The surface covered by this nanobody was mostly helical, a patch of nonpolar side chains bordered by several acidic residues and a lysine. It belonged to a DUF721 domain-containing protein from Bacteroidota. All structures and binding effects here were predicted by a model, and experiments might show otherwise.

Target sequence: MIEMENRDVPERKEKKISDVIQRVYNKYRITQKMDEIELVKVWEDIVGELISRHTSSISMKGKTLYVTFDQAPLKNEMFLQKELIIKAVNERMGEGFLKKIFIG

Starting binder: DVQLVESGGGLVNPGGSLRLSCAASGRPFRYLSFGWFRQAPGKEREFVVAIDTDGNTNDAVSLEGRFTISRDNAKNTVYLQINSLRPEDTAVYYCASGAFIRARALLPREDLQYWGQGTLVTVSS

Computed backbone of the complex, before any changes:
């Protein structure tokens, strides 16, 4: 009798299932809806509640982030900080996730 | 550019308290984050506390909560309250700013674009 016969239940099961689910979402347009929801939450985590509240639109196409703001002084400040934004997004999501940001 | 001017430094007795001010101008204060750093003679500049645009704060664990940052968006001023002062707190204190960076994201000095000239705090021994 082998005491180590717990071979069929890996301890990382939940994380592996999450990876599979993410690939399915990416493939079938469900990812577009989930990506938008996750994008808004990632954005707020990076810039905070005040700036997120004044972000009038946010979307991503390819590796380019598209954002707009409802306050001109904020838009100008975010434009000056483009490189910090890219760095912060990639630290949160993984290197190579974002390459460009366009501020409308 | 952001201009940062620290004030409020001076000579204090051990166990005392001191409040430093950092007046900011040049860019929209409410969309900037701020931090306090200090540099003792012969030492590298070290992180003290930071505050983000939402008012969330983070402090260096080694300082045992004796340092409290706050901001007044109406006065474009950041404050550092220092309590229970010790001789080892003797240093030049610098105000620094980054754009939207959350308090935890102020870790590398290269992410802070604007620095004041510093204000000296001396704690008698």
């Amino acid at each position: 009798m082998i005491e180590m016969e717990n071979r069929d239940v890996p301890e990382r099961k939940e994380k592996k299932i999450s990876d599979v689910i993410q690939r399915v979402y990416n493939k079938y347009r469900i990812t577009q809806k989930m990506d938008e929801i996750e994008l808004v939450k990632v954005w707020e985590d990076i810039v905070g509640e005040l700036i997120s509240r004044h972000t009038s639109s946010i979307s991503m196409k390819g590796k380019t982030l598209y954002v707009t703001f409802d306050q001109a002084p904020l838009k100008n400040e975010m434009f000056l900080q483009k490189e910090l934004i890219i760095k912060a997004v990639n630290e949160r999501m993984g290197e190579g996730f974002l390459k460009k940001i366009f501020i409308g | 550019d952001v201009q940062l001017v620290e004030s409020g430094g001076g000579l204090v007795n051990p166990g005392g308290s001191l409040r430093l001010s950092c007046a900011a101008s040049g860019r929209p204060f409410r969309y900037l984050s701020f931090g306090w750093f200090r540099q003792a003679p012969g030492k590298e500049r070290e992180f003290v506390v930071a505050i983000d645009t939402d008012g969330n704060t983070n402090d260096a664990v080694s300082l045992e909560g004796r340092f409290t940052i706050s901001r007044d968006n109406a006065k474009n001023t950041v404050y550092l309250q220092i309590n229970s002062l010790r001789p080892e707190d003797t240093a030049v204190y610098y105000c620094a700013s980054g754009a939207f960076i959350r308090a935890r994201a102020l870790l590398p000095r290269e992410d802070l674009q604007y620095w004041g000239q510093g204000t000296l705090v001396t704690v008698s021994s």

Residues are numbered sequentially along each chain, without an antibody numbering scheme.

Round 1 gave the starting binder tyrosine in place of Arg30, leucine in place of Asp54 and glutamine in place of Asp111. Predicted affinity fell sharply. Asp54 in CDR2 had hydrogen-bonded to the target backbone at Glu49 and Leu50, and Asp111 in CDR3 had formed a salt bridge with target Lys87. Their replacements could not supply the same chemistry, though the variant could not be placed reliably enough to check.

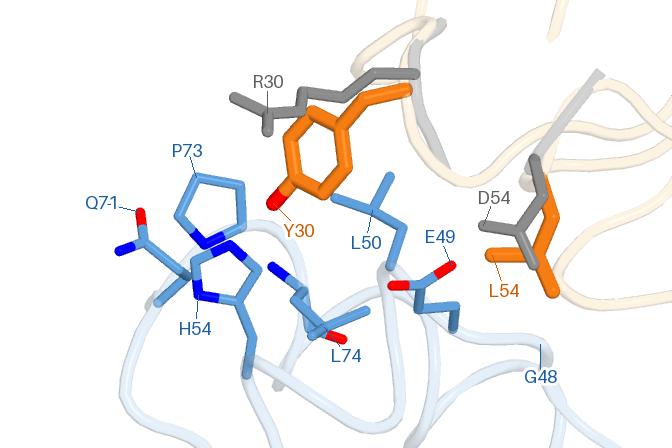
Tyrosine in place of Arg30 and leucine in place of Asp54, laid onto the earlier pose near target Glu49, Leu50 and His54, with old side chains gray, new ones orange and target residues blue. Here and below, any dashes link polar atoms that lie close in one sampled model; the discussion ignores those that don't recur across predictions.

Round 2 put serine in place of Phe100 in CDR3, which was predicted to weaken binding greatly. The ring had lain against target Ile46, Val47, Met78, Gln81, Leu84 and Ile85. No dependable pose emerged with serine, probably because its small polar side chain left this largely hydrophobic patch uncovered.

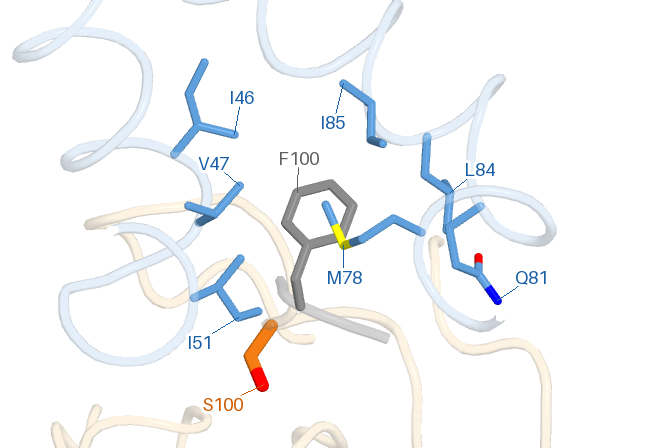
Serine in place of Phe100, laid onto the earlier pose near target Ile46, Met78 and Ile85.

In round 3, alanine went in place of Pro28 in CDR1, and predicted affinity rose. Proline had rested on target Pro73, whereas alanine met target Glu77. The binder's Arg27 left target Glu77 and Leu80 for Pro73, while its Tyr31 reached target Gln71 and its Leu32 reached Glu77. Removing the rigid proline may have let the loop settle. This became the running best.

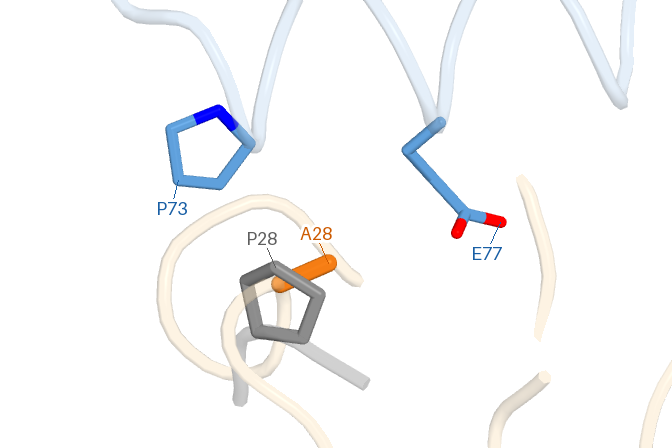
Alanine in place of Pro28, beside target Pro73 and Glu77.

Round 4 combined phenylalanine in place of Tyr31, isoleucine in place of Ala99 and alanine in place of Gln113. The set was predicted to strengthen binding and was carried forward. Ile99 kept alanine's backbone hydrogen bond to target Gln81 and extended onto Val47, Ile51, Glu77 and Met78. Phe31 gave up target Pro73 but added Ile51 and His54, and Ala113 stayed against Gln81. Fuller nonpolar packing was a plausible cause, though no substitution was isolated.

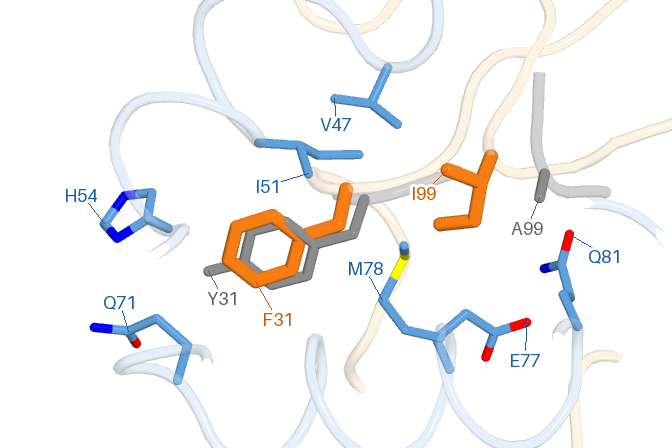
Phenylalanine in place of Tyr31 and isoleucine in place of Ala99, among target Ile51, His54 and Met78.

Round 5 tried glycine in place of Arg27, asparagine in place of Asp54 and tyrosine in place of Arg109. Predicted affinity fell. Gly27 no longer reached target Pro73, and Tyr109 lost a salt bridge to target Glu91. Asn54 removed a repulsion with target Glu49 and hydrogen-bonded to it, but forfeited aspartate's bonds to the target backbone, perhaps a poor trade.

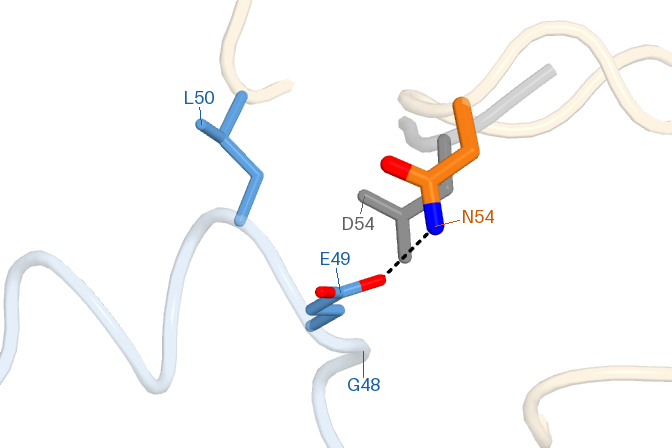
Asparagine in place of Asp54, beside target Gly48, Glu49 and Leu50.

Round 6 introduced phenylalanine in place of Ala105, arginine in place of Pro108 and proline in place of Arg109, all in CDR3. They were predicted to boost binding and joined the running best. The salt bridge to target Glu91 passed from position 109 to 108, Phe105 found no stable partner, and the binder's Asp111 lost its bridge to target Lys87. These contacts did not explain the gain.

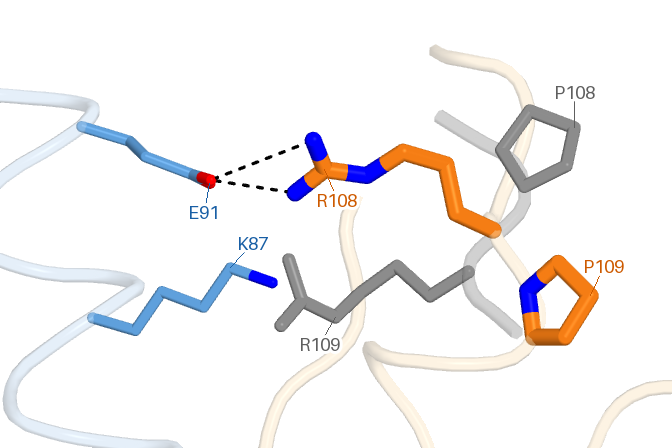
Arginine in place of Pro108 and proline in place of Arg109, near target Lys87 and Glu91, with the old binder laid onto the new pose.

In round 7, isoleucine in place of Arg27, tyrosine in place of Asp54 and tyrosine in place of Gly98 were predicted to be very harmful. Ile27 still met target Pro73, and Tyr54 kept the hydrogen bonds to the target backbone. Tyr98 only grazed the target, while nearby Phe100 moved from target Leu84 and Ala88 toward Val47 and Gly48. Bulk at position 98 may have distorted CDR3.

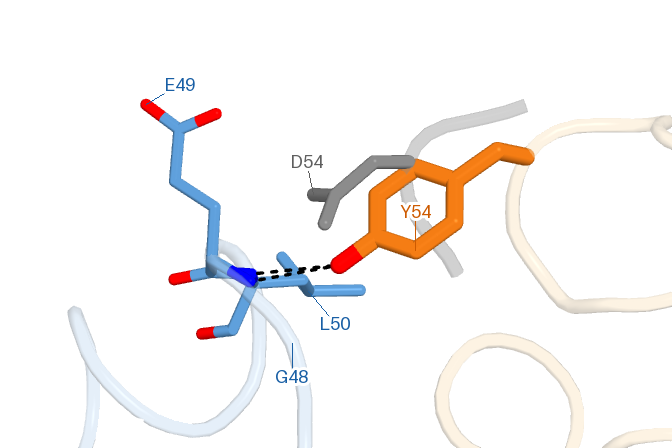
Tyrosine in place of Asp54, beside target Gly48, Glu49 and Leu50.

Round 8 paired glycine in place of Leu32 with lysine in place of Gly98. Predicted affinity fell steeply. Glycine lost leucine's packing against target Glu77. Lys98 reached target Leu84, but its neighbor Ile99 exchanged target Ile51 for Leu74, suggesting that both CDR1 and CDR3 had been disturbed.

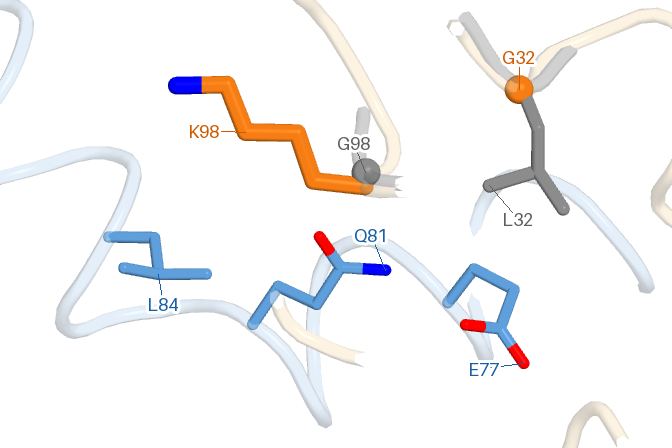
Lysine in place of Gly98 and glycine in place of Leu32, near target Glu77, Gln81 and Leu84.

Round 9 put alanine in place of Thr53 and serine in place of Phe100. Predicted affinity rose, and both substitutions were kept. Thr53 had leaned on target Leu50, and Phe100 on target Ile46, Leu84 and Ala88, whereas the smaller residues hardly reached the target. The pose shifted, bringing the binder's Ala28 onto target Pro73, its Asp54 onto Gly48 and its Ile99 onto Ile85. Unlike in round 2, Ile99 was there to cover much of the ring's original patch, which may have made phenylalanine dispensable.

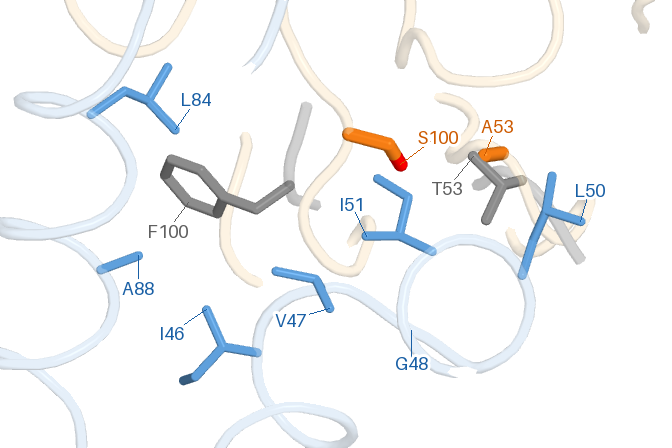
Serine in place of Phe100 and alanine in place of Thr53, near target Ile46, Leu50 and Leu84.

Round 10 tested proline in place of Leu32 and threonine in place of Ser100. The pair was predicted to diminish binding greatly. Pro32 lost contact with target Glu77 and may have strained CDR1, where Phe31 left target Gln71. Thr100 gained target Ile51 and Met78, but the binder's Ile99 lost Ile51, as though the neighbors competed for space.

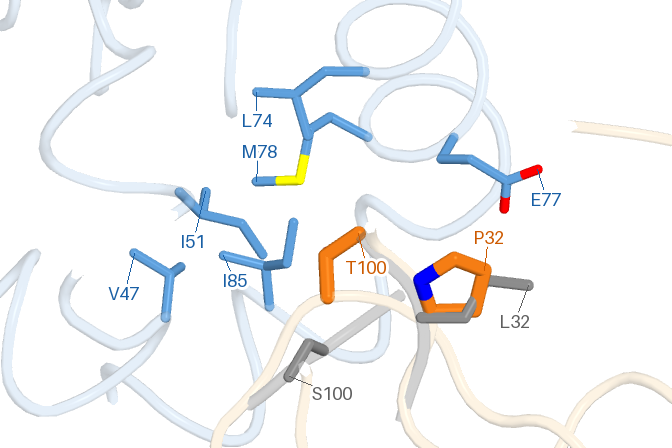
Threonine in place of Ser100 and proline in place of Leu32, near target Ile51, Glu77 and Met78.

Valine in place of Ile99, aspartate in place of Arg104 and serine in place of Arg108 made up round 11. They were predicted to be harmless but brought no gain, so the running best stood. Valine, also branched and nonpolar, kept all of isoleucine's contacts except target Ile51. The arginines' salt bridges to target Asp45 and Glu91 vanished, suggesting that they contributed little.

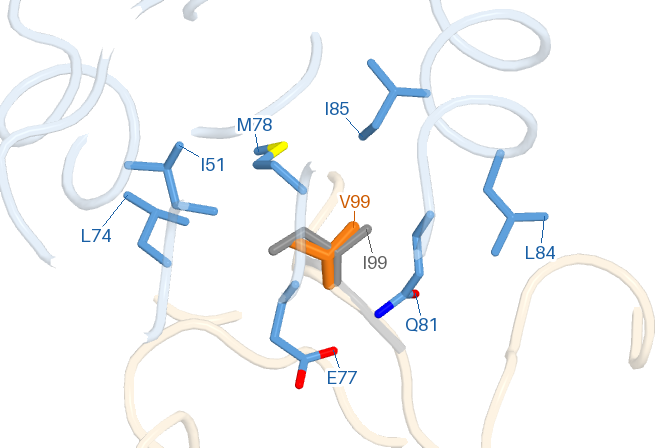
Valine in place of Ile99, among target Ile51, Met78, Gln81 and Ile85.

Round 12 put leucine in place of both Phe31 and Tyr114. Predicted affinity fell a long way. Phe31 had fitted against target Leu50, His54, Gln71 and Leu74, while Tyr114 had packed against and hydrogen-bonded to target Glu77. Leucine offered neither a flat ring nor a hydroxyl, which may be why no trustworthy pose was found.

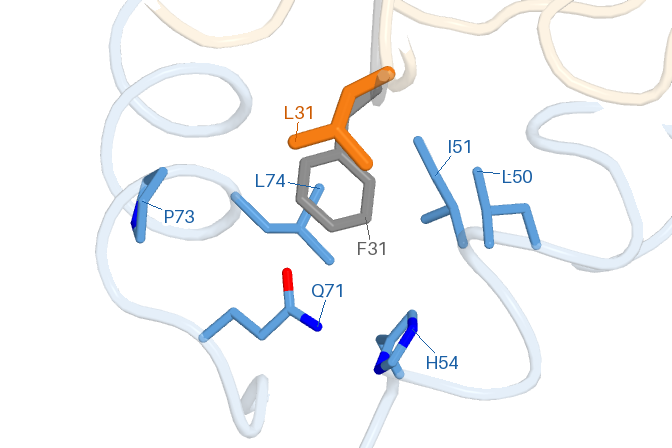
Leucine in place of Phe31, among target Leu50, His54, Gln71 and Leu74.

In round 13, alanine in place of Asp54, tyrosine in place of Phe105 and leucine in place of Asp111 were predicted to weaken binding. Ala54 lost the hydrogen bonds to the target backbone. Leu111 touched target Lys87 without the salt bridge that aspartate had by then regained. Tyr105 stayed on target Ile46, where Phe105 had settled, and added a hydrogen bond to Asp45, apparently too little to compensate.

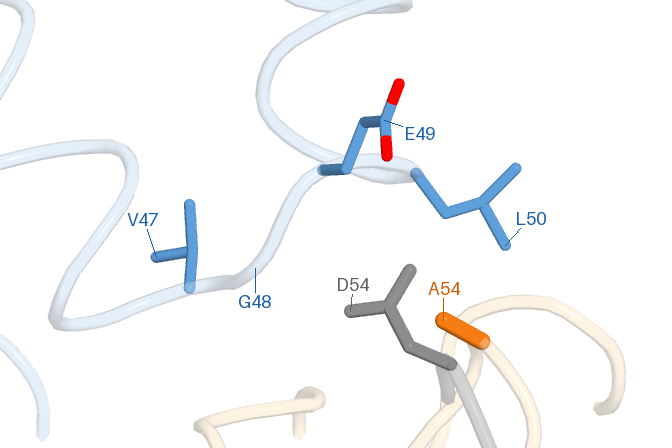
Alanine in place of Asp54, beside target Gly48, Glu49 and Leu50.

Round 14 brought isoleucine in place of Arg27, tyrosine in place of Ile101 and tyrosine in place of Arg108. The result was a large fall in predicted affinity. Ile101 in CDR3 had nestled among target Ile46, Leu84 and Ala88, of which tyrosine kept only Ala88. Ile27 preserved the contact with target Pro73, and losing Arg108 had been tolerated before, so a poorly fitting ring at 101 seemed the likeliest cause.

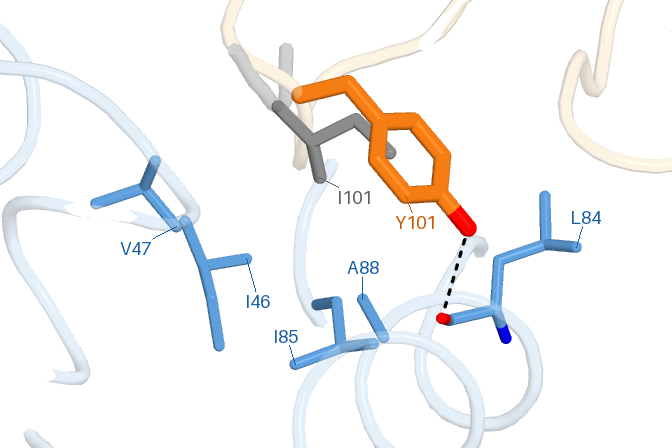
Tyrosine in place of Ile101, among target Ile46, Leu84 and Ala88.

Round 15 used glutamine in place of Leu32, aspartate in place of Gly98 and leucine in place of Tyr114. Together they were predicted to be severely harmful, and the binder's position became uncertain. Leu32 and Tyr114 had both rested on target Glu77, and an aspartate introduced near that acidic residue may have added repulsion to the lost packing.

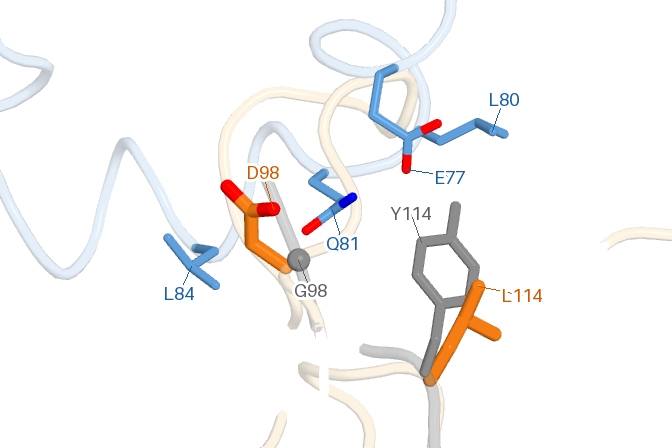
Leucine in place of Tyr114 and aspartate in place of Gly98, laid onto the earlier pose near target Glu77 and Gln81.

With lysine in place of Arg108 and tyrosine in place of Ala113 in round 16, predicted affinity was essentially unchanged, and neither was kept. Lys108 lost both the attraction to target Glu91 and the repulsion from Lys87. Tyr113 picked up target Leu84 as the binder's Ile101 let go of it, so gains and losses may have cancelled.

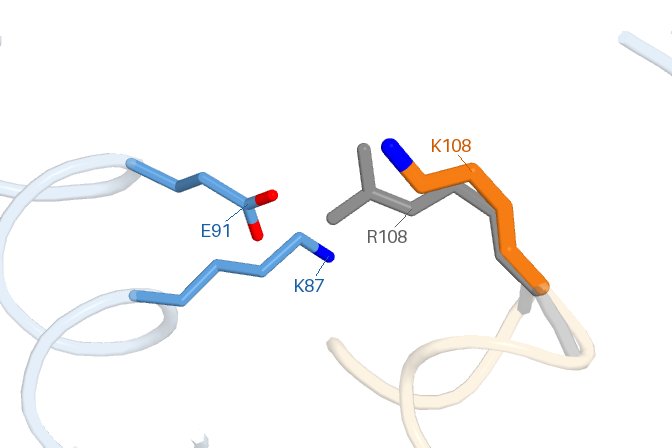
Lysine in place of Arg108, near target Lys87 and Glu91, with the old binder laid onto the new pose.

Round 17 tried tyrosine in place of Phe31, threonine in place of Ile99 and glutamine in place of Arg104. These were predicted to diminish binding. The pose moved, Tyr31 lost target His54, and Gln104 lost the bridge to target Asp45. Thr99 kept its backbone bond to target Gln81 but left Ile51, Glu77, Met78 and Ile85. Since similarly sized valine had been tolerated, threonine's polarity was a plausible problem.

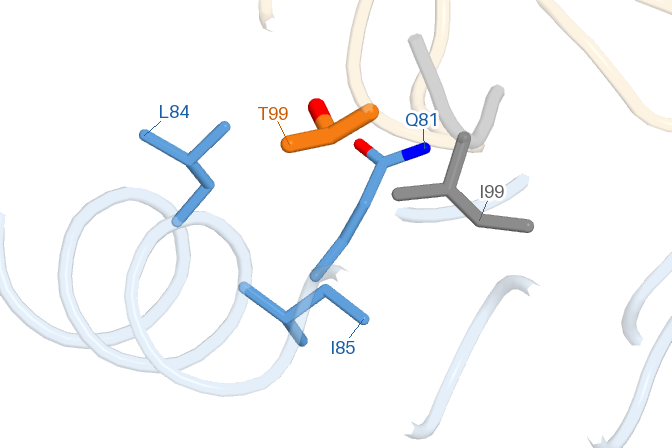
Threonine in place of Ile99, near target Gln81, Leu84 and Ile85, with the old binder laid onto the new pose.

Round 18 combined arginine in place of Gly98, phenylalanine in place of Ser100 and tyrosine in place of Asp111. Predicted affinity fell. The restored Phe100 met only target Gly48, missing its original hydrophobic patch, and Arg98 merely brushed the surface. Tyr111 lay against target Leu84 and Lys87, but salt bridges to Lys87 and Asp45 were lost, possibly outweighing the added packing.

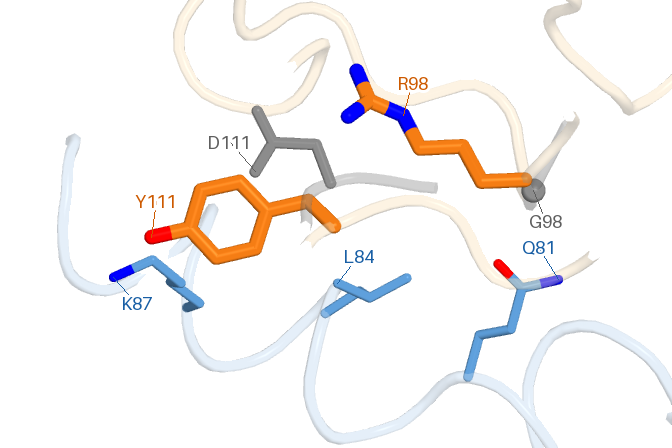
Tyrosine in place of Asp111 and arginine in place of Gly98, near target Gln81, Leu84 and Lys87.

In round 19, glutamine in place of Ile99, leucine in place of Phe105 and aspartate in place of Glu110 were predicted to weaken binding greatly. Gln99 hydrogen-bonded to target Gln81 but abandoned Ile51, Met78 and Ile85, again suggesting that a polar side chain suited this spot poorly. Leu105 scarcely reached target Ile46, and the binder's Ile101 came off target Leu84 and Ala88. Position 110 had little contact either way.

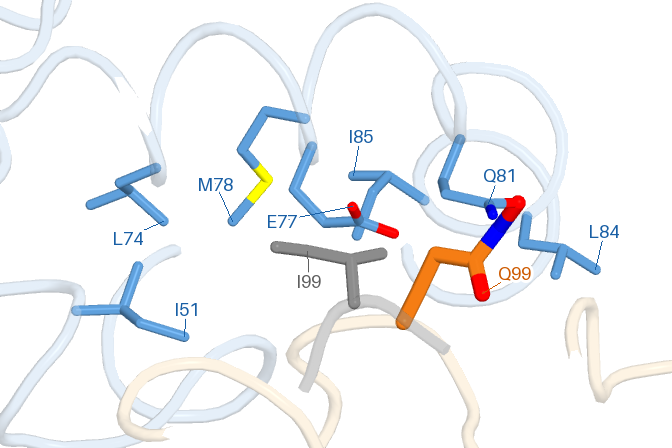
Glutamine in place of Ile99, among target Ile51, Met78, Gln81 and Ile85.

The best design overall came from round 9 and carried the substitutions of rounds 3, 4, 6 and 9. Its interface was modelled with confidence, and its predicted affinity was far above the starting binder's.

Final binder: DVQLVESGGGLVNPGGSLRLSCAASGRAFRFLSFGWFRQAPGKEREFVVAIDADGNTNDAVSLEGRFTISRDNAKNTVYLQINSLRPEDTAVYYCASGISIRARFLLRPEDLAYWGQGTLVTVSS

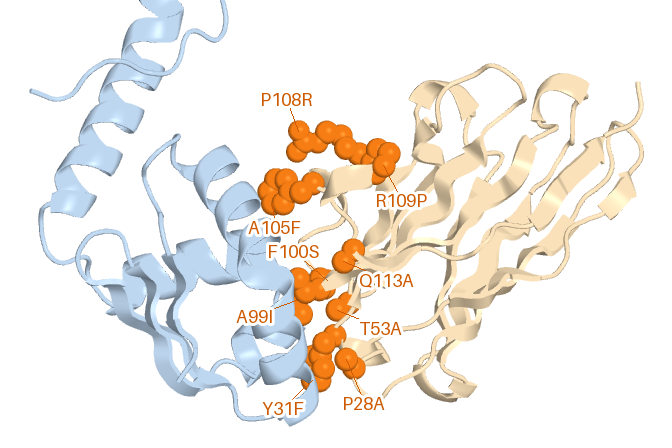
The whole final complex, with the target pale blue, the binder pale orange and side chains that differ from the start as orange spheres.

The predictions favored a binder that covered the target's hydrophobic patch with well-fitted nonpolar side chains. That meant isoleucine or valine at 99 against target Met78 and Ile85, isoleucine at 101 against target Ile46, Leu84 and Ala88, and phenylalanine at 31 against target Leu50 and Leu74. Serine at 100 was favored only in a design that already had Ile99. Around this core, the favored binder kept Leu32 and Tyr114 on target Glu77, Asp54 bonded to the target backbone and Asp111 paired with target Lys87, and had alanine at 28. The salt bridges from its Arg104 and Arg108 appeared expendable.

The predictions disfavored polar residues at binder position 99, tyrosine at 101, larger residues in place of Gly98, and replacement of Leu32, Asp54, Asp111 or Tyr114. Each of these was tried only alongside other substitutions, so their individual costs remained inferences.